# An antibody Fv against Falsibacillus GTP cyclohydrolase

A histidine on a helix of Falsibacillus GTP cyclohydrolase sits at the heart of this site, with glutamates on one side and a hydrophobic patch nearby. All structures and outcomes here are computed by a prediction model, and real binding may differ.

Target: MLIVDLDFKHPNQEMEQIHEQHLKFLKKYYENKTFMTSGPKLSANGGIIVAGNISRARLEEILKEDPYYQNGFMEFRIIEFSSTLVSSDIGVFFQEEIV

Starting Fv: VH: DVQLQESGPSLVKPSQTLSLTCSVTGDSMTFGLWSWIRKFPGNRLEYMGYVTSSGFTRYNPSLKSRISITRDTSKNQYYLDLNSVTTEDTATYYCANMWDLYWGQGTLVTVSA VL: DIVLTQSPATLSVTPGNSVSLSCRASQSIFFYLHWYQQKSHESPRLLIKYSSVRASGIPSRFRGRGRGTRFRLSINSVETEDFGMYFCQQSALFPFTFGGGTKLEIK

The predicted pose of the binder on its target:
Amino acid sequence: MLIVDLDFKHPNQEMEQIHEQHLKFLKKYYENKTFMTSGPKLSANGGIIVAGNISRARLEEILKEDPYYQNGFMEFRIIEFSSTLVSSDIGVFFQEEIV
Amino acid sequence: DVQLQESGPSLVKPSQTLSLTCSVTGDSMTFGLWSWIRKFPGNRLEYMGYVTSSGFTRYNPSLKSRISITRDTSKNQYYLDLNSVTTEDTATYYCANMWDLYWGQGTLVTVSA
Amino acid sequence: DIVLTQSPATLSVTPGNSVSLSCRASQSIFFYLHWYQQKSHESPRLLIKYSSVRASGIPSRFRGRGRGTRFRLSINSVETEDFGMYFCQQSALFPFTFGGGTKLEIK
């Protein structure tokens, strides 16, 4: 499992103008199931993305496609962890195909 | 073009369930925040809640025990059920996709004996 | 819940003059604020999304600004079709909330 901690840098009206392009970037990776959930941080300028079934290196490449990253409005760090306990409601996201 | 259209009864008696349908055209409903919003007499707007395409729901806490929002993606529709209505629930009800910020036309629902 | 306070409640203007409408949030909502116009018996029409981005087909006389807790909608050279209600709406924190509205009317 990978958690992306996004920090927004130097926000201005240019960032507001490209926000819709940022949302299109997110939609692309929701549709192919790379991103499991995301949203703005509460009381902070930034966001969280939870991603699964992907390498850290590939996720770093994907995050650099984000218009916010490309225009200097975003930094990110990736936290990798091993999912030991999983709720039954989301267990399908943590299963590996053995065959 | 995306269009959202509300349908259902215009008059409901107190203590009954208000049931509305939103029909979506021009969007396959594969992604979005499929929402219900109401406007009371006096121009106050209240966001009631949403269902996502995957079936995840969030409800305004003011309505938690009375509200249910469901969807049927095969019919390209989603639904509002509001239980145990009173005259205070008289409002114009809108469906909306609040990810893309599209609104329906609205339907007036009056709750009276 | 995040309270949005719109001011003034009513704004009377002669067509051709410019106006500015205010929306204040009870806590920071960054730029997650949207502006709508609603005329009698119509659905809300999206004007401005994310504080400053005009929605498709919206005339350039409509302009939004703000970030954090203070937001403004400006209408340069008001036209007769601009009269009606204006609402702000936040999408930062659930439940999403609306302002009480500003009525723009002919002077």

Binder residues are marked HC (heavy chain) or LC (light chain), and unmarked residues are the target's. Numbering is sequential along each chain. Each mutant is built on the baseline, the best design so far.

## CDR-L1 and its neighbours

HC F31 touches K27 and Y30; LC F30 touches F8, P11, M15 and N45; LC F31 touches M15, E16 and H19. Is HC F31->S with LC F30->M and LC F31->A an upgrade?

Prediction: No, a large downgrade, with no reliable pose. Removing three rings probably strips away too much hydrophobic surface.

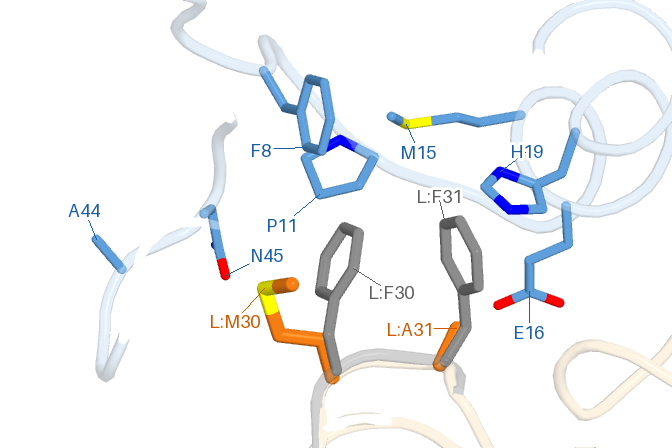
LC F30->M and LC F31->A overlaid on the baseline pose near F8, M15 and H19, with old side chains gray, new ones orange and target residues blue. Each close-up shows one of several predicted models, with close polar atoms joined by dashes; the discussion ignores those that don't recur across predictions.

Beside those LC phenylalanines, LC Y32 meets H19 and P40. Do LC F30->G, LC F31->I and LC Y32->V improve affinity?

Prediction: No, affinity drops sharply, and the placement is uncertain. Smaller side chains presumably cannot cover the same surface.

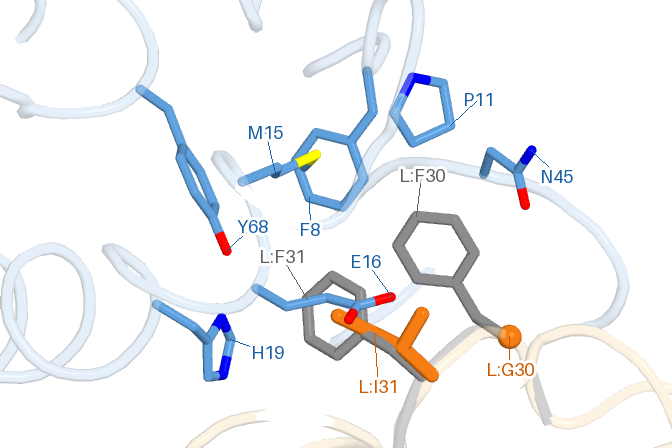
LC F30->G and LC F31->I overlaid on the baseline pose near F8, M15 and H19.

LC V53 lies against E16 and Q17, and LC L93 against L42. Can a mutant with LC V53->R and LC L93->H out-bind the baseline?

Prediction: No, it falls short, without a dependable pose. Nearby glutamates might suit arginine, but both mutations give up nonpolar packing, which may matter more.

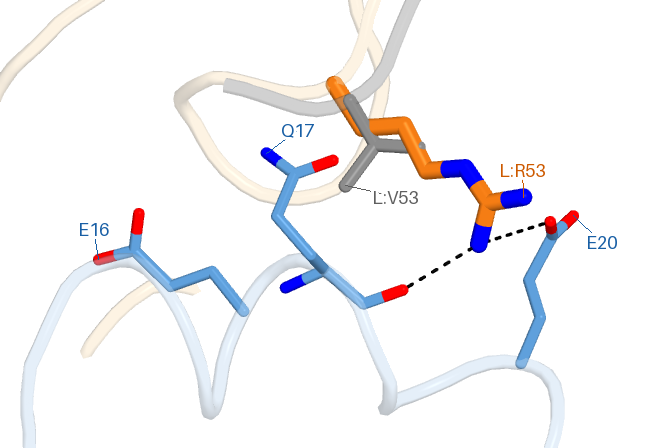
LC V53->R beside E16, Q17 and E20.

LC Y50 touches H19 and L23, and LC S52 hydrogen-bonds to E16. Could LC Y50->R and LC S52->Y, with LC F30->Y and LC F31->Y on the M15 patch, tighten the hold?

Prediction: No, a far looser hold, and no convincing pose. Added hydroxyls and bulk may fit poorly against the helix.

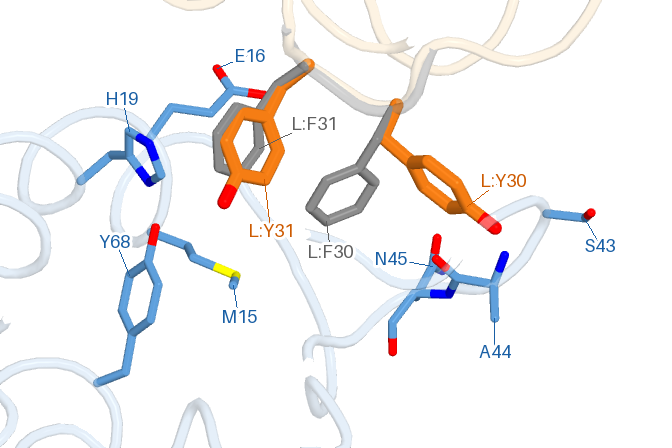
LC F30->Y and LC F31->Y overlaid on the baseline pose near M15, E16 and H19.

## CDR-L3 and the P40 to L42 stretch

LC F30 spans F8, P11, M15 and N45, while LC L93 reaches only L42. Is LC F30->M with LC L93->F an upgrade?

Prediction: Yes, and both mutations enter the baseline. LC M30 touches just F8 and A44, while LC F93 spreads over P40, K41 and L42. The ring's wider reach may explain the gain, though neither mutation is tested alone.

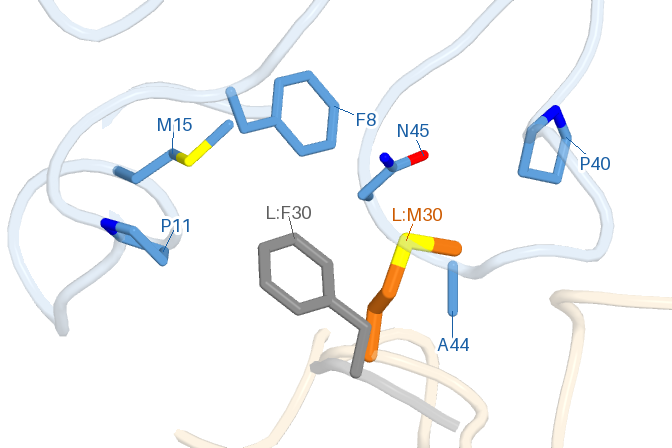
LC F30->M near F8, P11, M15 and A44.

LC F31 and LC V53 flank E16, LC F93 covers P40 to L42, and LC L33 has no steady contact. Do LC F31->A, LC L33->Y, LC V53->T and LC F93->L improve affinity?

Prediction: No, affinity falls steeply, with no trustworthy pose. Losing two contacting rings is a plausible cause.

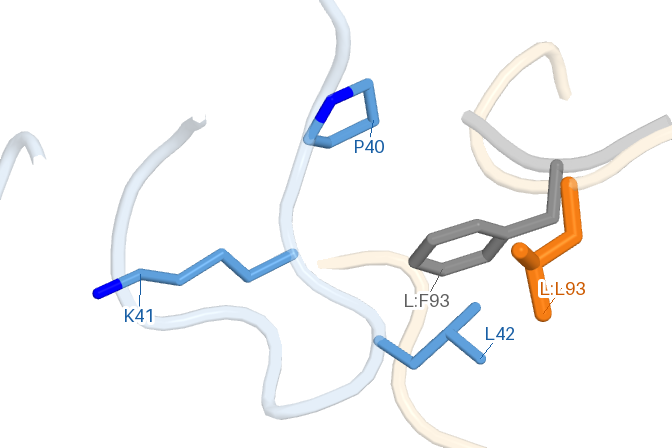
LC F93->L overlaid on the baseline pose near P40, K41 and L42.

LC A92 grazes P40 beside LC F93, while LC F31 and LC S52 engage E16. Can LC F31->I, LC S52->Y, LC A92->Y and LC F93->Y together out-bind the baseline?

Prediction: No, they fall far short, leaving the pose in doubt. Tyrosines may crowd the two small positions.

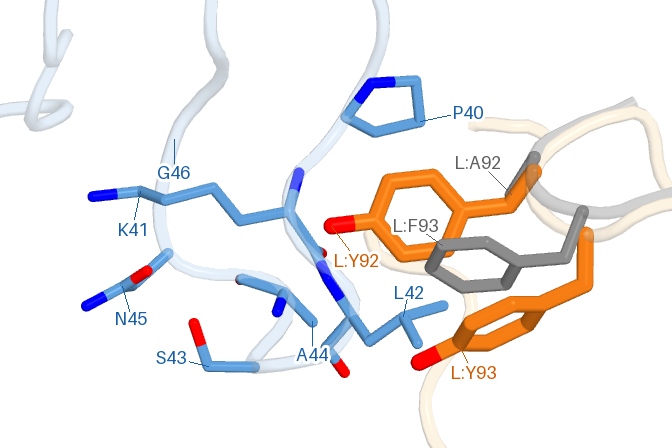
LC F93->Y and LC A92->Y overlaid on the baseline pose near P40, L42 and A44.

## The helix around H19 and L23

LC Y50 contacts H19 and L23, LC V53 contacts E16 and Q17, and LC A92 skims P40. Could LC Y50->N, LC V53->I and LC A92->I tighten the hold?

Prediction: No, it loosens. LC I53 keeps the same partners and LC I92 rests on P40, but LC N50 retains only H19, and LC R67 loses its packing against P11. Asparagine probably covers too little of the helix.

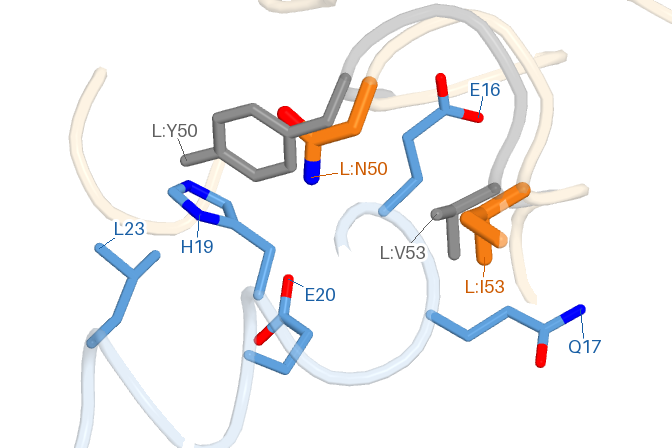
LC Y50->N and LC V53->I near E16, H19 and L23.

In this baseline HC W99 touches L23 and L26, LC Y32 touches H19, and neither HC L33 nor LC L33 makes steady contact. Are HC L33->I, HC W99->Y, LC Y32->W and LC L33->F together an upgrade?

Prediction: Yes, and all four carry forward. HC Y99 leaves L26 but stays against L23 and hydrogen-bonds to its backbone. LC W32 trades H19 for F8, P40 and A44, and both positions 33 still lack steady contact. LC M30 gains P11 and N45, and LC S52 gains Q13. The new bond and broader ring likely share the credit.

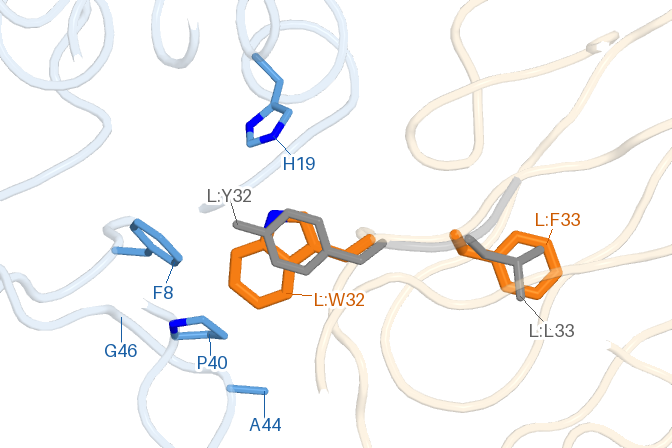
LC Y32->W and LC L33->F near F8, H19, P40 and A44.

HC F31 covers K27 and Y30, LC Y50 meets H19, and LC F93 spans P40, K41, L42 and A44. Do HC F31->L, LC Y50->W and LC F93->M improve affinity?

Prediction: No, it drops sharply. LC W50 adds L23, but HC L31 keeps only K27 and LC M93 only L42. Packing on P11, A44 and E20 also slips elsewhere. The lost rings seem to outweigh the enlarged one.

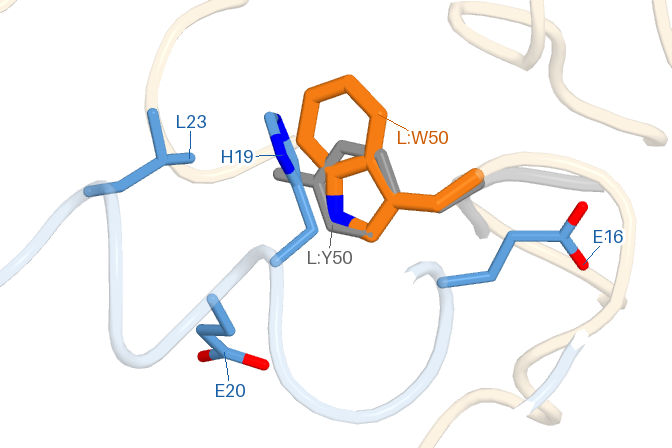
LC Y50->W near E16, H19, E20 and L23.

LC Q27 brushes L42, and LC Y50 rests on H19. Can LC Q27->N with LC Y50->D out-bind the baseline?

Prediction: No, it falls short. LC N27 loses touch, LC D50 keeps H19, and packing on Q13, E20 and A44 fades elsewhere. E16 and E20 may repel the aspartate.

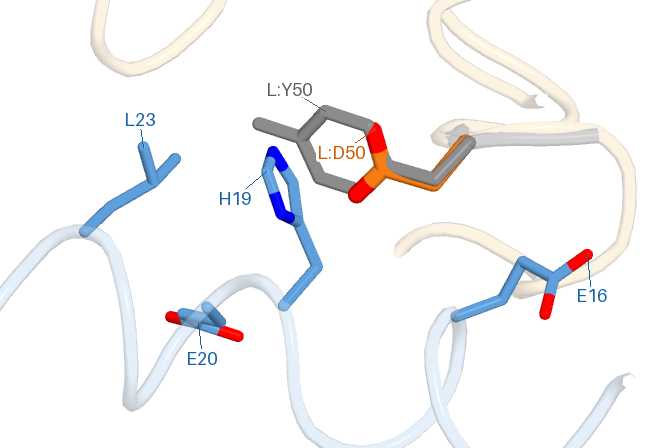
LC Y50->D near E16, H19 and E20.

HC T30 hydrogen-bonds to E31 and HC Y99 to L23; LC S28 grazes A44, and LC V53 meets E16 and Q17. Could HC T30->N, HC Y99->K, LC S28->R and LC V53->R tighten the hold?

Prediction: No, it is much looser, with no credible pose. Added positive charge apparently cannot replace fitted contacts.

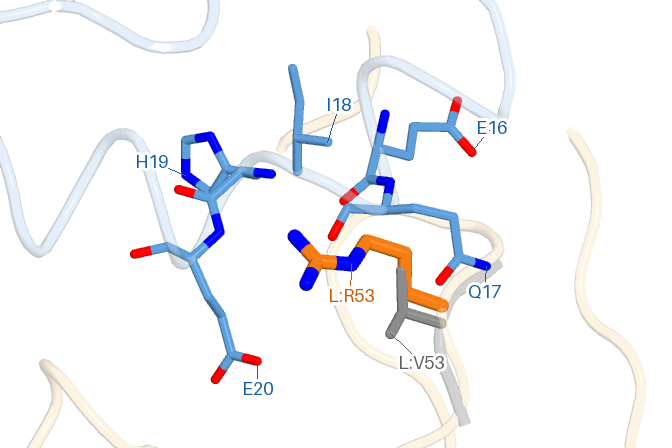
LC V53->R overlaid on the baseline pose near E16, Q17 and E20.

## The patch around F8 and P40

LC Q27, LC S51 and LC A92 lightly touch L42, E16 and P40 respectively, while LC F31 covers M15, E16 and H19. Are LC Q27->Y, LC F31->Q, LC S51->K and LC A92->Y together an upgrade?

Prediction: No, a major downgrade with an unresolved pose. A polar replacement for the central ring, or crowding around it, could be responsible.

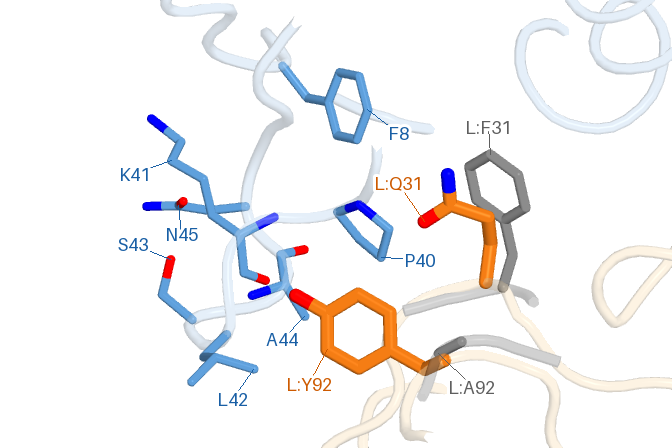
LC F31->Q and LC A92->Y overlaid on the baseline pose near F8, P40 and A44.

LC M30 touches F8, P11, A44 and N45, LC A92 skims P40, and HC F56 has no steady partner. Do HC F56->Y, LC M30->F and LC A92->G improve affinity?

Prediction: Yes, and all three join the baseline. LC F30 covers F8, P11 and M15, LC G92 still skims P40, and HC Y56 makes no steady contact. The ring may suit this nonpolar patch, but the contacts alone do not explain the gain.

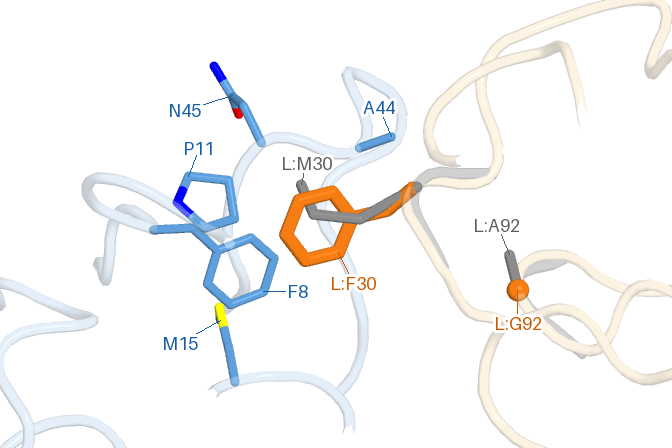
LC M30->F and LC A92->G near F8, P11 and M15.

HC Y99 bonds to the L23 backbone, and LC F93 covers P40 to L42 and A44. Can HC Y99->F with LC F93->L out-bind the baseline?

Prediction: No, it falls far short. HC F99 still touches L23 but lacks the bonding hydroxyl, LC L93 merely grazes L42, and LC K49 loses packing on E20. Either mutation could be costly.

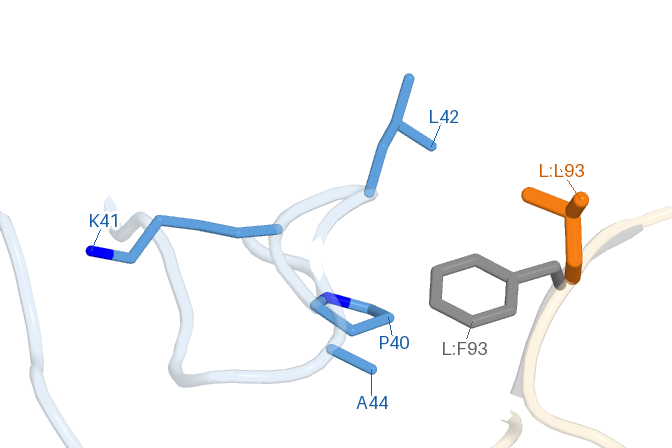
LC F93->L near P40, K41, L42 and A44.

HC Y99 sits on L23, LC F30 on F8, P11 and M15, and LC F93 around L42. Could HC Y99->T, LC F30->K and LC F93->Y tighten the hold?

Prediction: No, it weakens greatly, and no pose is reliable. Threonine may be too short, and lysine too polar for its patch.

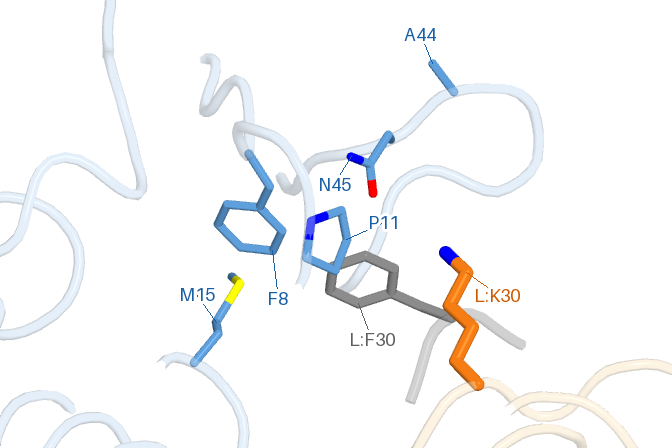
LC F30->K overlaid near F8, P11 and M15.

LC F31 covers M15, E16 and H19, LC S51 brushes E16, and LC F93 lies around L42. Are LC F31->I, LC S51->K and LC F93->W together an upgrade?

Prediction: No, a large downgrade with uncertain placement. Every mutant replacing LC F31 fares badly, suggesting its flat ring matters, though it never changes alone.

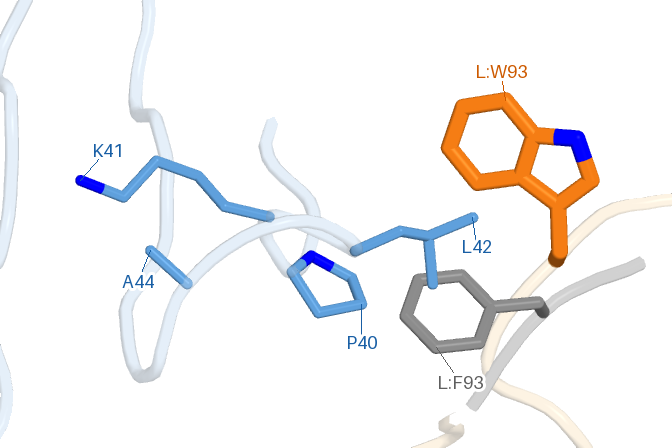
LC F93->W near P40, K41, L42 and A44.

LC F30 touches F8, P11 and M15, LC W32 touches F8, P40 and A44, and LC G92 skims P40. Do LC F30->W, LC W32->Y and LC G92->S improve affinity?

Prediction: No, it drops steeply. LC W30 keeps the same partners, but LC Y32 meets only H19 and LC S92 loses touch. LC Y50 leaves E20, and LC S52 loses Q13 and its bond to E16. Poorer filling beside F8 may shift the whole interface.

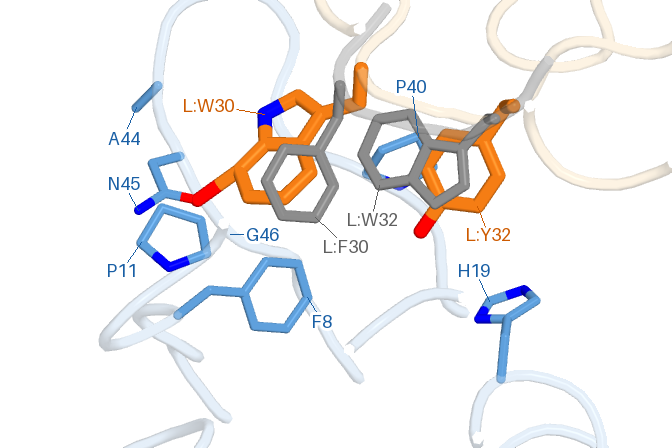
LC F30->W and LC W32->Y near F8, H19, P40 and A44.

## The whole interface

The best design is the baseline completed by HC F56->Y, LC M30->F and LC A92->G. It also carries HC L33->I, HC W99->Y, LC Y32->W, LC L33->F and LC L93->F. It has a confident modelled interface and is predicted to bind far better than the start.

Final Fv: VH: DVQLQESGPSLVKPSQTLSLTCSVTGDSMTFGIWSWIRKFPGNRLEYMGYVTSSGYTRYNPSLKSRISITRDTSKNQYYLDLNSVTTEDTATYYCANMYDLYWGQGTLVTVSA VL: DIVLTQSPATLSVTPGNSVSLSCRASQSIFFWFHWYQQKSHESPRLLIKYSSVRASGIPSRFRGRGRGTRFRLSINSVETEDFGMYFCQQSGFFPFTFGGGTKLEIK

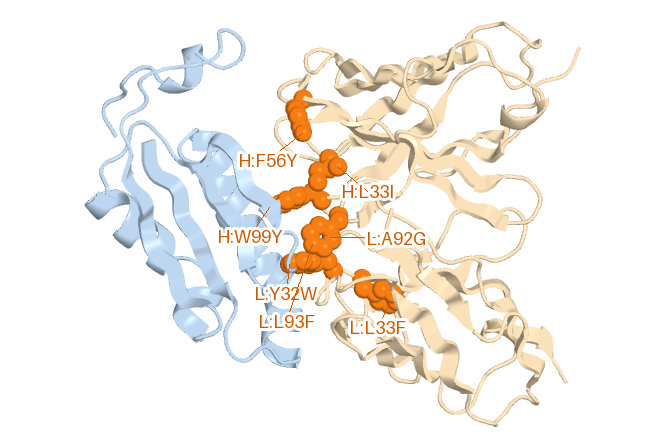
The final complex, with the target pale blue, the binder pale orange and side chains that differ from the start as orange spheres.

The predictions favor aromatic coverage: LC F30 on F8, P11 and M15; LC F31 and LC Y50 around H19; LC W32 on F8, P40 and A44; LC F93 around L42; and HC F31 on K27 and Y30. Polar partners complete the fit, with HC Y99 bonding to the L23 backbone, LC S52 and LC R67 engaging E16, and LC K49 pairing with E20.

With the caveat that mutations always come in groups, the predictions also favor small side chains at LC positions 52 and 92 and a compact nonpolar one at LC 53. They argue against shrinking the contacting rings, swapping them for charged residues, or adding positive charge simply because glutamates are near.